Engineer: A phenylalanine stands out from a loop at this site on a DUF3592 domain-containing protein from Gammaproteobacteria.

The target sequence is: MLAIIFSSDAFAGYNANFDGKVKRVITYTYSTQILIEVENQPTSHPECTVFGLMVIDPDTPDNIRQLVLTRLMTAYATGEVVTIGYDNKGSCVNGRMKVFRVG

The starting minibinder, 91 residues long, is: SEEKRKYAKAMGKLQPEIKKLVEKYGKKDPEKLREELVKAILKHLKTVDMLKAFLAELENEKKTGESAYDADDLEQIIKATEEAIEIKKKQ

In silico complex, binder last:
Amino acid sequence: MLAIIFSSDAFAGYNANFDGKVKRVITYTYSTQILIEVENQPTSHPECTVFGLMVIDPDTPDNIRQLVLTRLMTAYATGEVVTIGYDNKGSCVNGRMKVFRVG
Amino acid sequence: SEEKRKYAKAMGKLQPEIKKLVEKYGKKDPEKLREELVKAILKHLKTVDMLKAFLAELENEKKTGESAYDADDLEQIIKATEEAIEIKKKQ
């Protein structure tokens, strides 16, 4: 068997990171969408076109989305620098880059 | 596609510029904001197709109420984009 050395099939869902302070966390009364703004967030992407805010995947189960929201709110309140994981090749929602990891 | 990549690249440059303009002129100088927005939009979006794509994204943000900008600023960006389209069509 030819050995295939691929790390691209990791189960993380993201392939890139950046560090920044959380500047905005937005929730809506008419939508489960959570939008955020983070320092140093990418302004270059091969597929996503709506820069300015990143999105927590709206299909994320409610309990997990709440955990991510809590983590974001804590980071916002403390001013801590967090690492954001995202997909630098795709994974856009309404043109925005999805957030896969916070912390 | 190549067209999508070109548009995405242009938007990556345009969005930070729009953010700065809104922060600088916002509610303080709406006429100057509009003038500068039209210039910035035309600088980065070179074709009617790109301008229409941007307008469609802005109209969706208005429809959903989910935007980086409040309603007044979003409307200014929409109107500036409509103006840029008319200018480009006449060139």

How do they meet?

Analyst: Every structure and effect here is a prediction, and none rests on a binding measurement. Binder helix 1 lies along that loop, with Met11 and Gln15 against the phenylalanine, Phe51. A binder loop after helix 3 reaches a second patch around target Arg24, Tyr28, Ser31 and Arg96.

Engineer: What happens with Ala8 to Thr and Gly12 to Tyr, in binder helix 1?

Analyst: Computed binding goes down sharply. Both original residues lie at the edge of contact with the target loop around Phe51, and the variant cannot be placed reliably. Crowding is plausible, though neither mutation can be singled out.

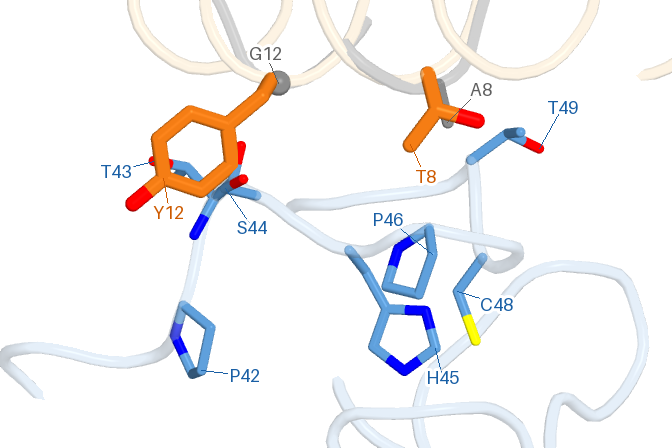
Ala8 to Thr and Gly12 to Tyr are overlaid on the earlier pose near target Thr43, His45 and Thr49, with old side chains gray, new ones orange and target residues blue. Dashes in these pictures mark polar contacts in a single prediction; the text counts only contacts that most of the models share.

Engineer: And Gln15 to Glu, further along that helix?

Analyst: It is expected to reduce affinity greatly. Gln15 rests against target Phe51 and Gly52, whereas with Glu no dependable arrangement emerges. A charge beside the ring may be costly in this version of the binder.

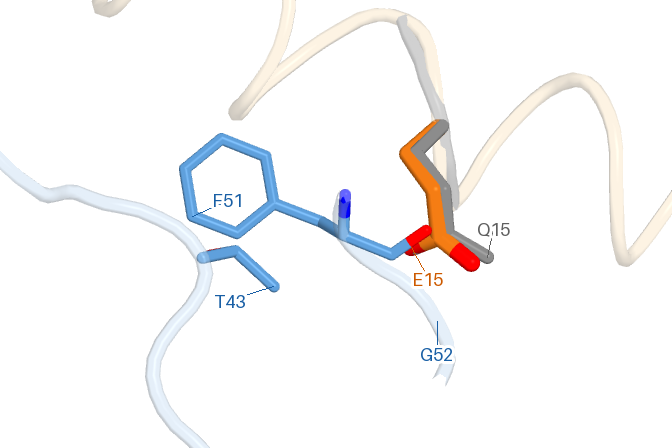
Gln15 to Glu is overlaid on the earlier pose beside target Phe51 and Gly52.

Engineer: What about Met11 to Leu with Glu61 to Ile?

Analyst: Predicted binding is much reduced. Met11 lies against target Thr49 and Phe51, while Glu61, in helix 3, grazes target Val50 and Arg96. The variant's placement is uncertain. Branched Leu may fit less well than flexible Met, but either mutation could be responsible.

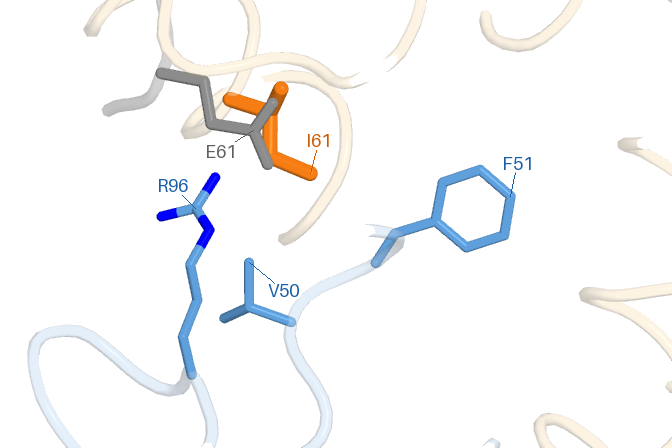
Glu61 to Ile is shown with target Val50, Phe51 and Arg96.

Engineer: How does Glu66 to Tyr fare in the binder loop?

Analyst: It is predicted to destabilize the complex severely. Glu66 hydrogen-bonds to target Ser31 and Gln33, with a backbone bond to Arg96. Tyr gives no trustworthy binding geometry here, perhaps because it upsets that polar network.

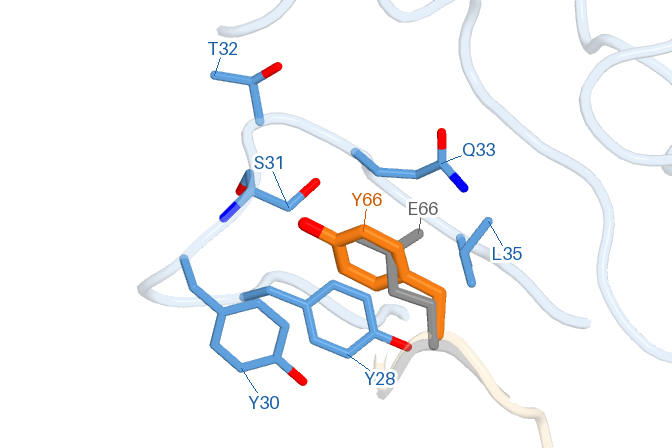
Glu66 to Tyr is overlaid on the earlier pose among target Tyr28, Ser31 and Gln33.

Engineer: What of Tyr7 to Leu with Gly12 to Val?

Analyst: Computed binding drops steeply. Tyr7, in helix 1, leans on target Thr49, and Gly12 sits near target Thr43 and Phe51. The new contacts are unclear, so the lost ring, the added bulk or both could matter.

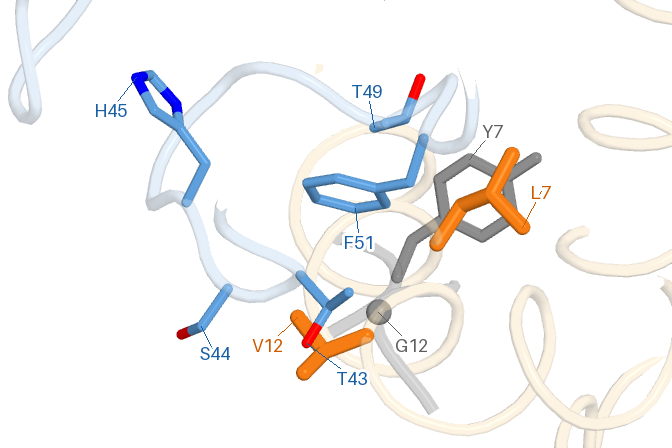
Tyr7 to Leu and Gly12 to Val are overlaid on the earlier pose near target Thr43, Thr49 and Phe51.

Engineer: And Pro16 to Arg, also in helix 1?

Analyst: A large loss of affinity is expected, so the starting design is still the baseline. Pro16 fits against target Thr43, and the Arg variant has no settled position. A compact ring may suit that spot better than a long, charged chain.

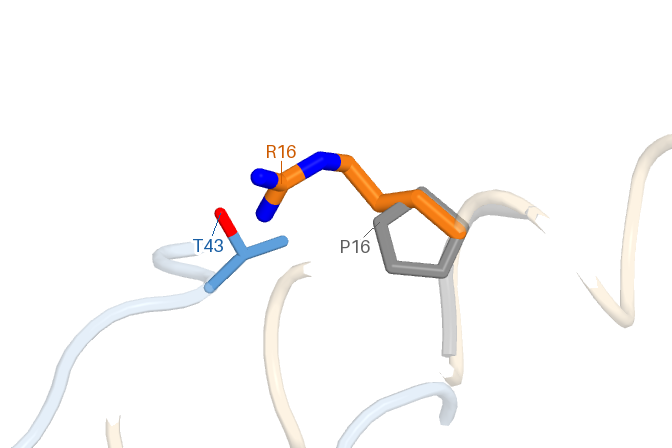
Pro16 to Arg is overlaid on the earlier pose beside target Thr43.

Engineer: What does Glu61 to Gln do?

Analyst: Predicted binding is improved, and this becomes the baseline. Like Glu, Gln only skims target Val50 and Arg96, and binder Glu57 loses its hydrogen bond to target Thr49. The mutation removes a charge while keeping the shape, but the contacts do not explain the gain.

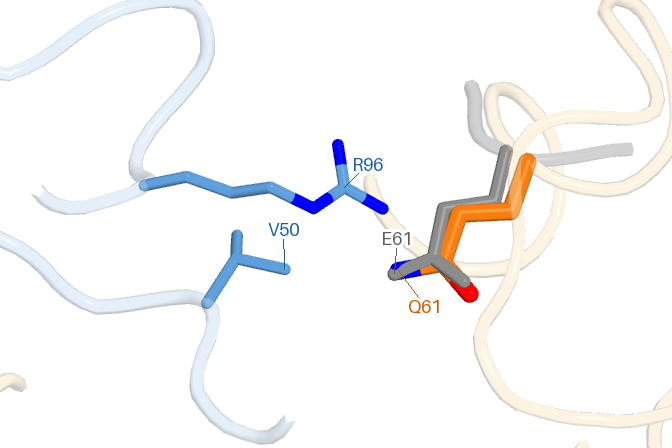
Glu61 to Gln is shown near target Val50 and Arg96.

Engineer: How about Ala68 to Gly, in the binder loop?

Analyst: Computed binding goes down, so Ala stays. The backbone hydrogen bond to target Arg24 survives, but contact with target Leu53 disappears. The methyl group probably supplies useful hydrophobic packing.

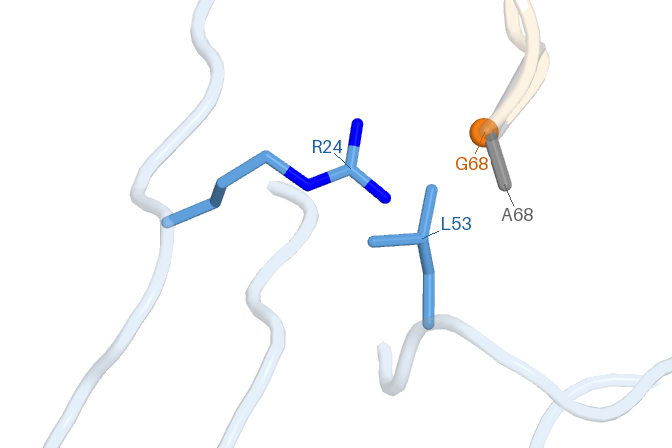
Ala68 to Gly is shown with target Arg24 and Leu53.

Engineer: And Ala8 to Lys?

Analyst: That is predicted to destabilize the complex greatly. Ala8 sits just off the target stretch from His45 to Thr49, and with Lys the binder cannot be positioned with confidence. There may be too little room for a long side chain.

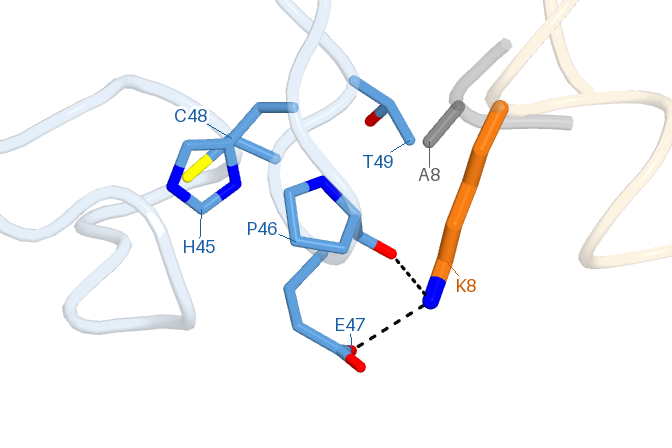
Ala8 to Lys is shown beside target His45 through Thr49.

Engineer: What comes of Gln15 to Met?

Analyst: It is expected to reduce affinity and is not kept. Met still meets target Phi51's neighbourhood, touching Phe51 but no longer Gly52. A polar tip may suit the backbone at that glycine better than a hydrophobic one.

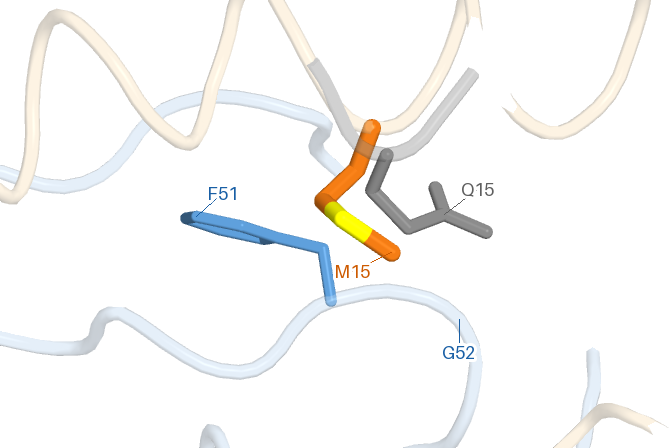
Gln15 to Met is shown with target Phe51 and Gly52.

Engineer: What about Ser67 to Asp, in the binder loop?

Analyst: Predicted binding is heavily reduced. Ser67 makes only glancing contact with target Tyr28, Leu53 and Arg96. Although Asp might seem a partner for that arginine, no reliable complex emerges, possibly because the binder loop changes shape.

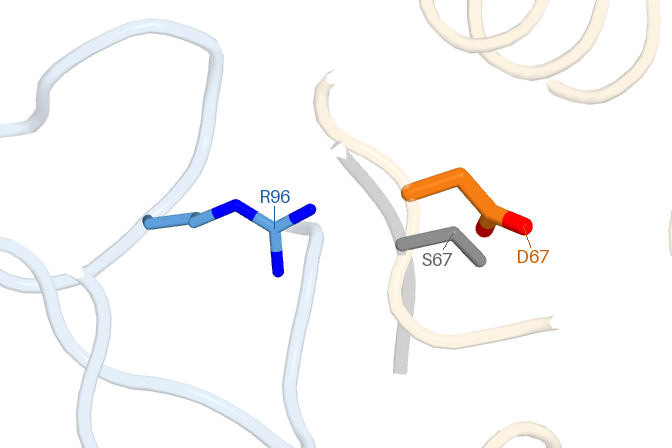
Ser67 to Asp is shown near target Arg96.

Engineer: And Tyr7 to Arg together with Ala8 to Val?

Analyst: Computed binding falls far below the baseline. Arg7 still meets target Thr49, and Val8 presses against target His45, Pro46, Glu47 and Thr49. Binder Lys4 gains a salt bridge to target Glu47, and binder Glu57 regains its bond to Thr49. However, binder Lys19 approaches the like-charged target Lys23, and binder Gln15 leaves target Gly52. The extra contacts may reflect a shifted helix with a poorer fit.

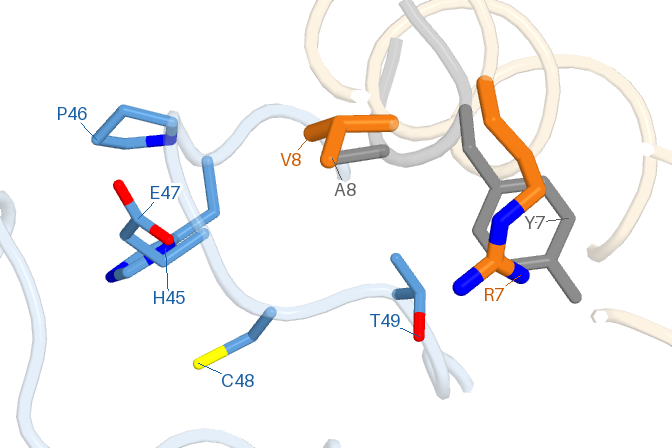
Tyr7 to Arg and Ala8 to Val are shown beside target His45 through Thr49.

Engineer: What does Glu66 to Tyr do on the baseline carrying Gln61?

Analyst: Here it is expected to enhance affinity, and it is carried forward. Tyr keeps the hydrogen bond to target Ser31 and the backbone bond to Arg96. It gives up the bond to Gln33, but its packing extends from Tyr28 to Tyr30, Ser31 and Gln33. Binder Gly65 gains a backbone bond to target Tyr28, while binder Gln15 slips off target Gly52. The broad ring probably covers this patch better. Only Gln61 separates this variant from the earlier Tyr66 one, so context appears to matter, though the contacts do not show why.

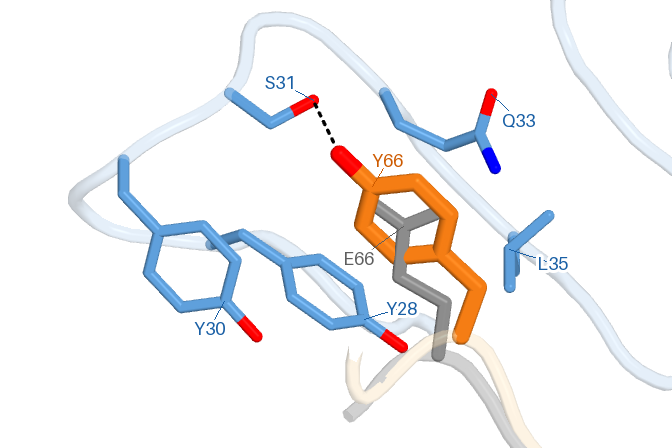
Glu66 to Tyr is shown among target Tyr28, Tyr30, Ser31 and Gln33.

Engineer: How about Lys9 to Glu with Gln15 to Glu?

Analyst: The pair is predicted to stabilize the complex, and both join the baseline. Glu15 lies against target Phe51 and restores contact with Gly52. Position 9, also in helix 1, has no lasting target contact before or after. Since Glu15 alone fares badly in the starting design, the difference could come from Glu9, the mutations adopted since, or both.

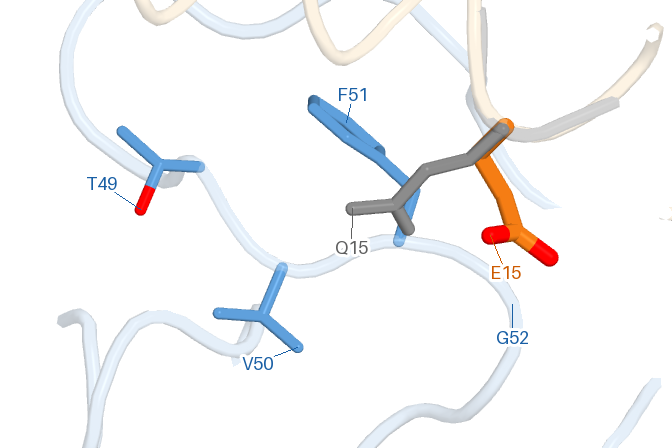
Gln15 to Glu is shown beside target Thr49 through Gly52.

Engineer: And Lys27 to Gly, in the loop after helix 1?

Analyst: Predicted binding is essentially unchanged, and the baseline keeps Lys. Neither residue holds a contact with the target, which probably accounts for the tolerance.

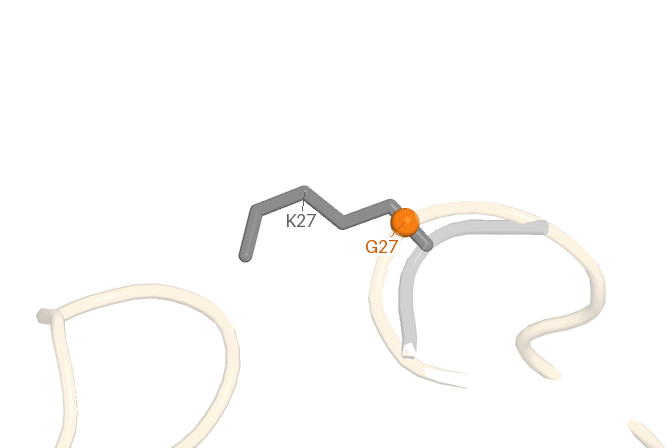
Lys27 to Gly is shown with no target residue close enough to draw.

Engineer: What happens with Thr64 to Leu, at the end of helix 3?

Analyst: Computed binding goes down a long way. Thr64 has a backbone hydrogen bond to target Tyr30, whereas Leu merely brushes Tyr30 and Asn94. Binder Gly65 switches its backbone bond from target Tyr28 to Tyr30, and binder Tyr66 adds packing against target Ser31. Thr may help set the local backbone geometry.

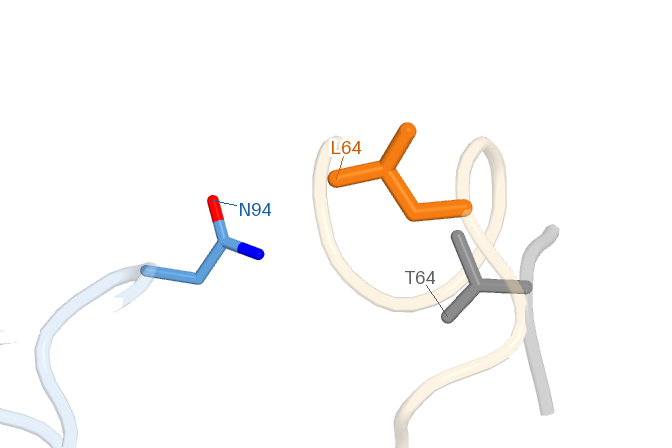
Thr64 to Leu is shown near target Asn94.

Engineer: What of Ile77 to Gln, in helix 4?

Analyst: It is expected to reduce affinity substantially. Neither residue engages the target steadily, so the interface offers no explanation. A polar replacement might weaken the binder's own hydrophobic packing.

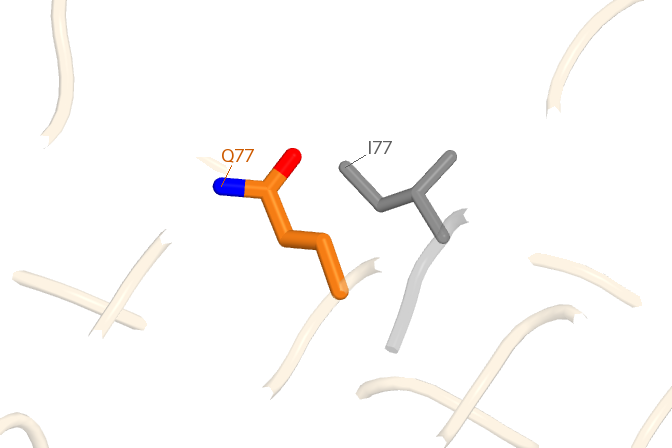
Ile77 to Gln is shown with no target residue in drawing range.

Engineer: And Tyr66 to Phe?

Analyst: This round is predicted to destabilize the complex strongly. Tyr66 rests on target Tyr28 and Gln33 and hydrogen-bonds to Ser31, while the Phe variant has no dependable placement. Only the hydroxyl is removed, which suggests that the polar tip matters, and Glu at this position also bonds to Ser31.

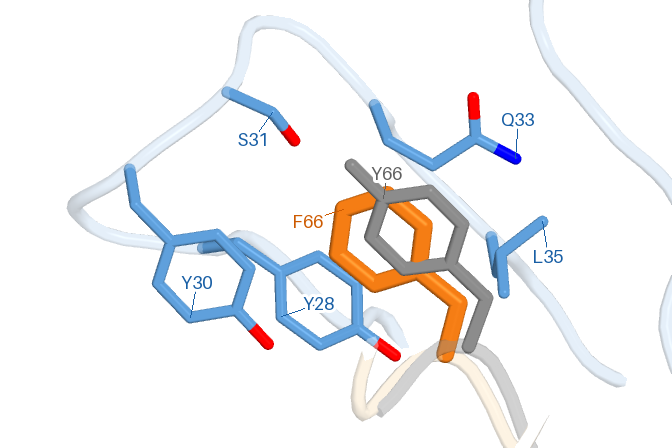
Tyr66 to Phe is overlaid on the earlier pose among target Tyr28, Ser31 and Gln33.

Engineer: How does Arg5 to Met fare, early in helix 1?

Analyst: Predicted binding is greatly reduced, so Arg stays. Arg5 only grazes target Pro46, and the variant's contacts are uncertain. So light a touch does not explain the loss.

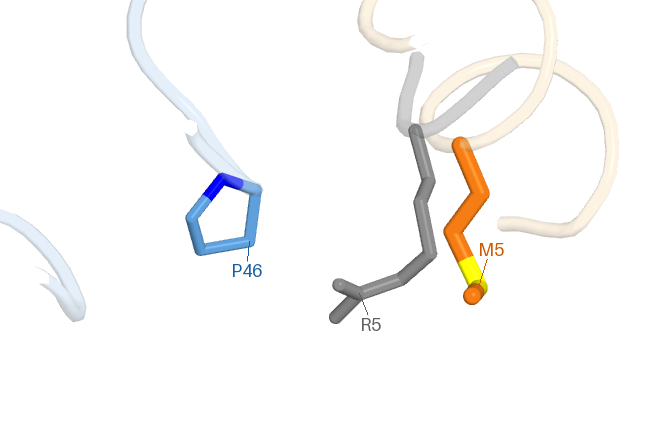
Arg5 to Met is overlaid on the earlier pose near target Pro46.

Engineer: Which design comes out best overall?

Analyst: The one carrying Lys9 to Glu, Gln15 to Glu, Glu61 to Gln and Glu66 to Tyr. Its computed binding is far better than that of the start, and its interface is predicted with confidence.

Its sequence is: SEEKRKYAEAMGKLEPEIKKLVEKYGKKDPEKLREELVKAILKHLKTVDMLKAFLAELENQKKTGYSAYDADDLEQIIKATEEAIEIKKKQ

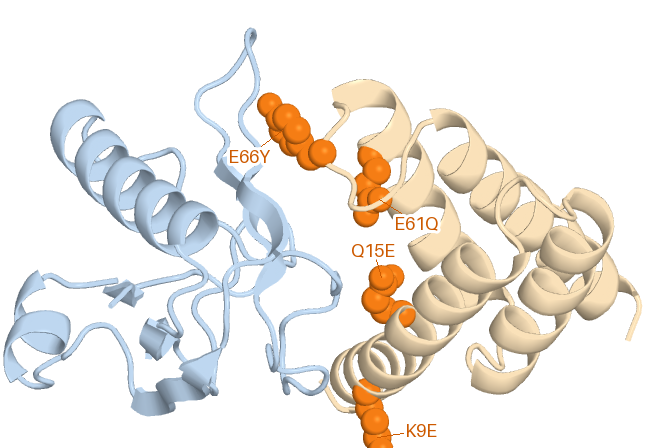
The whole final complex is shown with the target pale blue, the binder pale orange and side chains that differ from the start as orange spheres.

Engineer: So what does this target want from a binder?

Analyst: The predictions favor a close fit at two patches. At the first, binder Tyr7 meets target Thr49, flexible Met11 meets Phe51, polar Glu15 spans Phe51 and Gly52, and compact Pro16 meets Thr43. Binder Lys19 forms a salt bridge with target Glu37 despite the nearby Lys23, and binder Glu57 rests on target Val50. Small residues appear preferable at binder positions 8 and 12, although only position 8 is changed on its own.

At the second, binder Thr64, Gly65, Tyr66 and Ala68 make backbone hydrogen bonds to target Tyr30, Tyr28, Arg96 and Arg24, respectively. Position 66 does best with a hydroxyl-bearing ring when neutral Gln occupies position 61, and position 68 with a methyl against target Leu53.

The predictions argue against Met at binder position 15, Arg at 16, Leu at 64, Phe at 66, Asp at 67 and Gly at 68. They also favor keeping Arg5 and Ile77, despite little or no target contact. Tyr66 and Glu15 are favored only alongside other mutations, so each side chain has to be judged in the binder that carries it.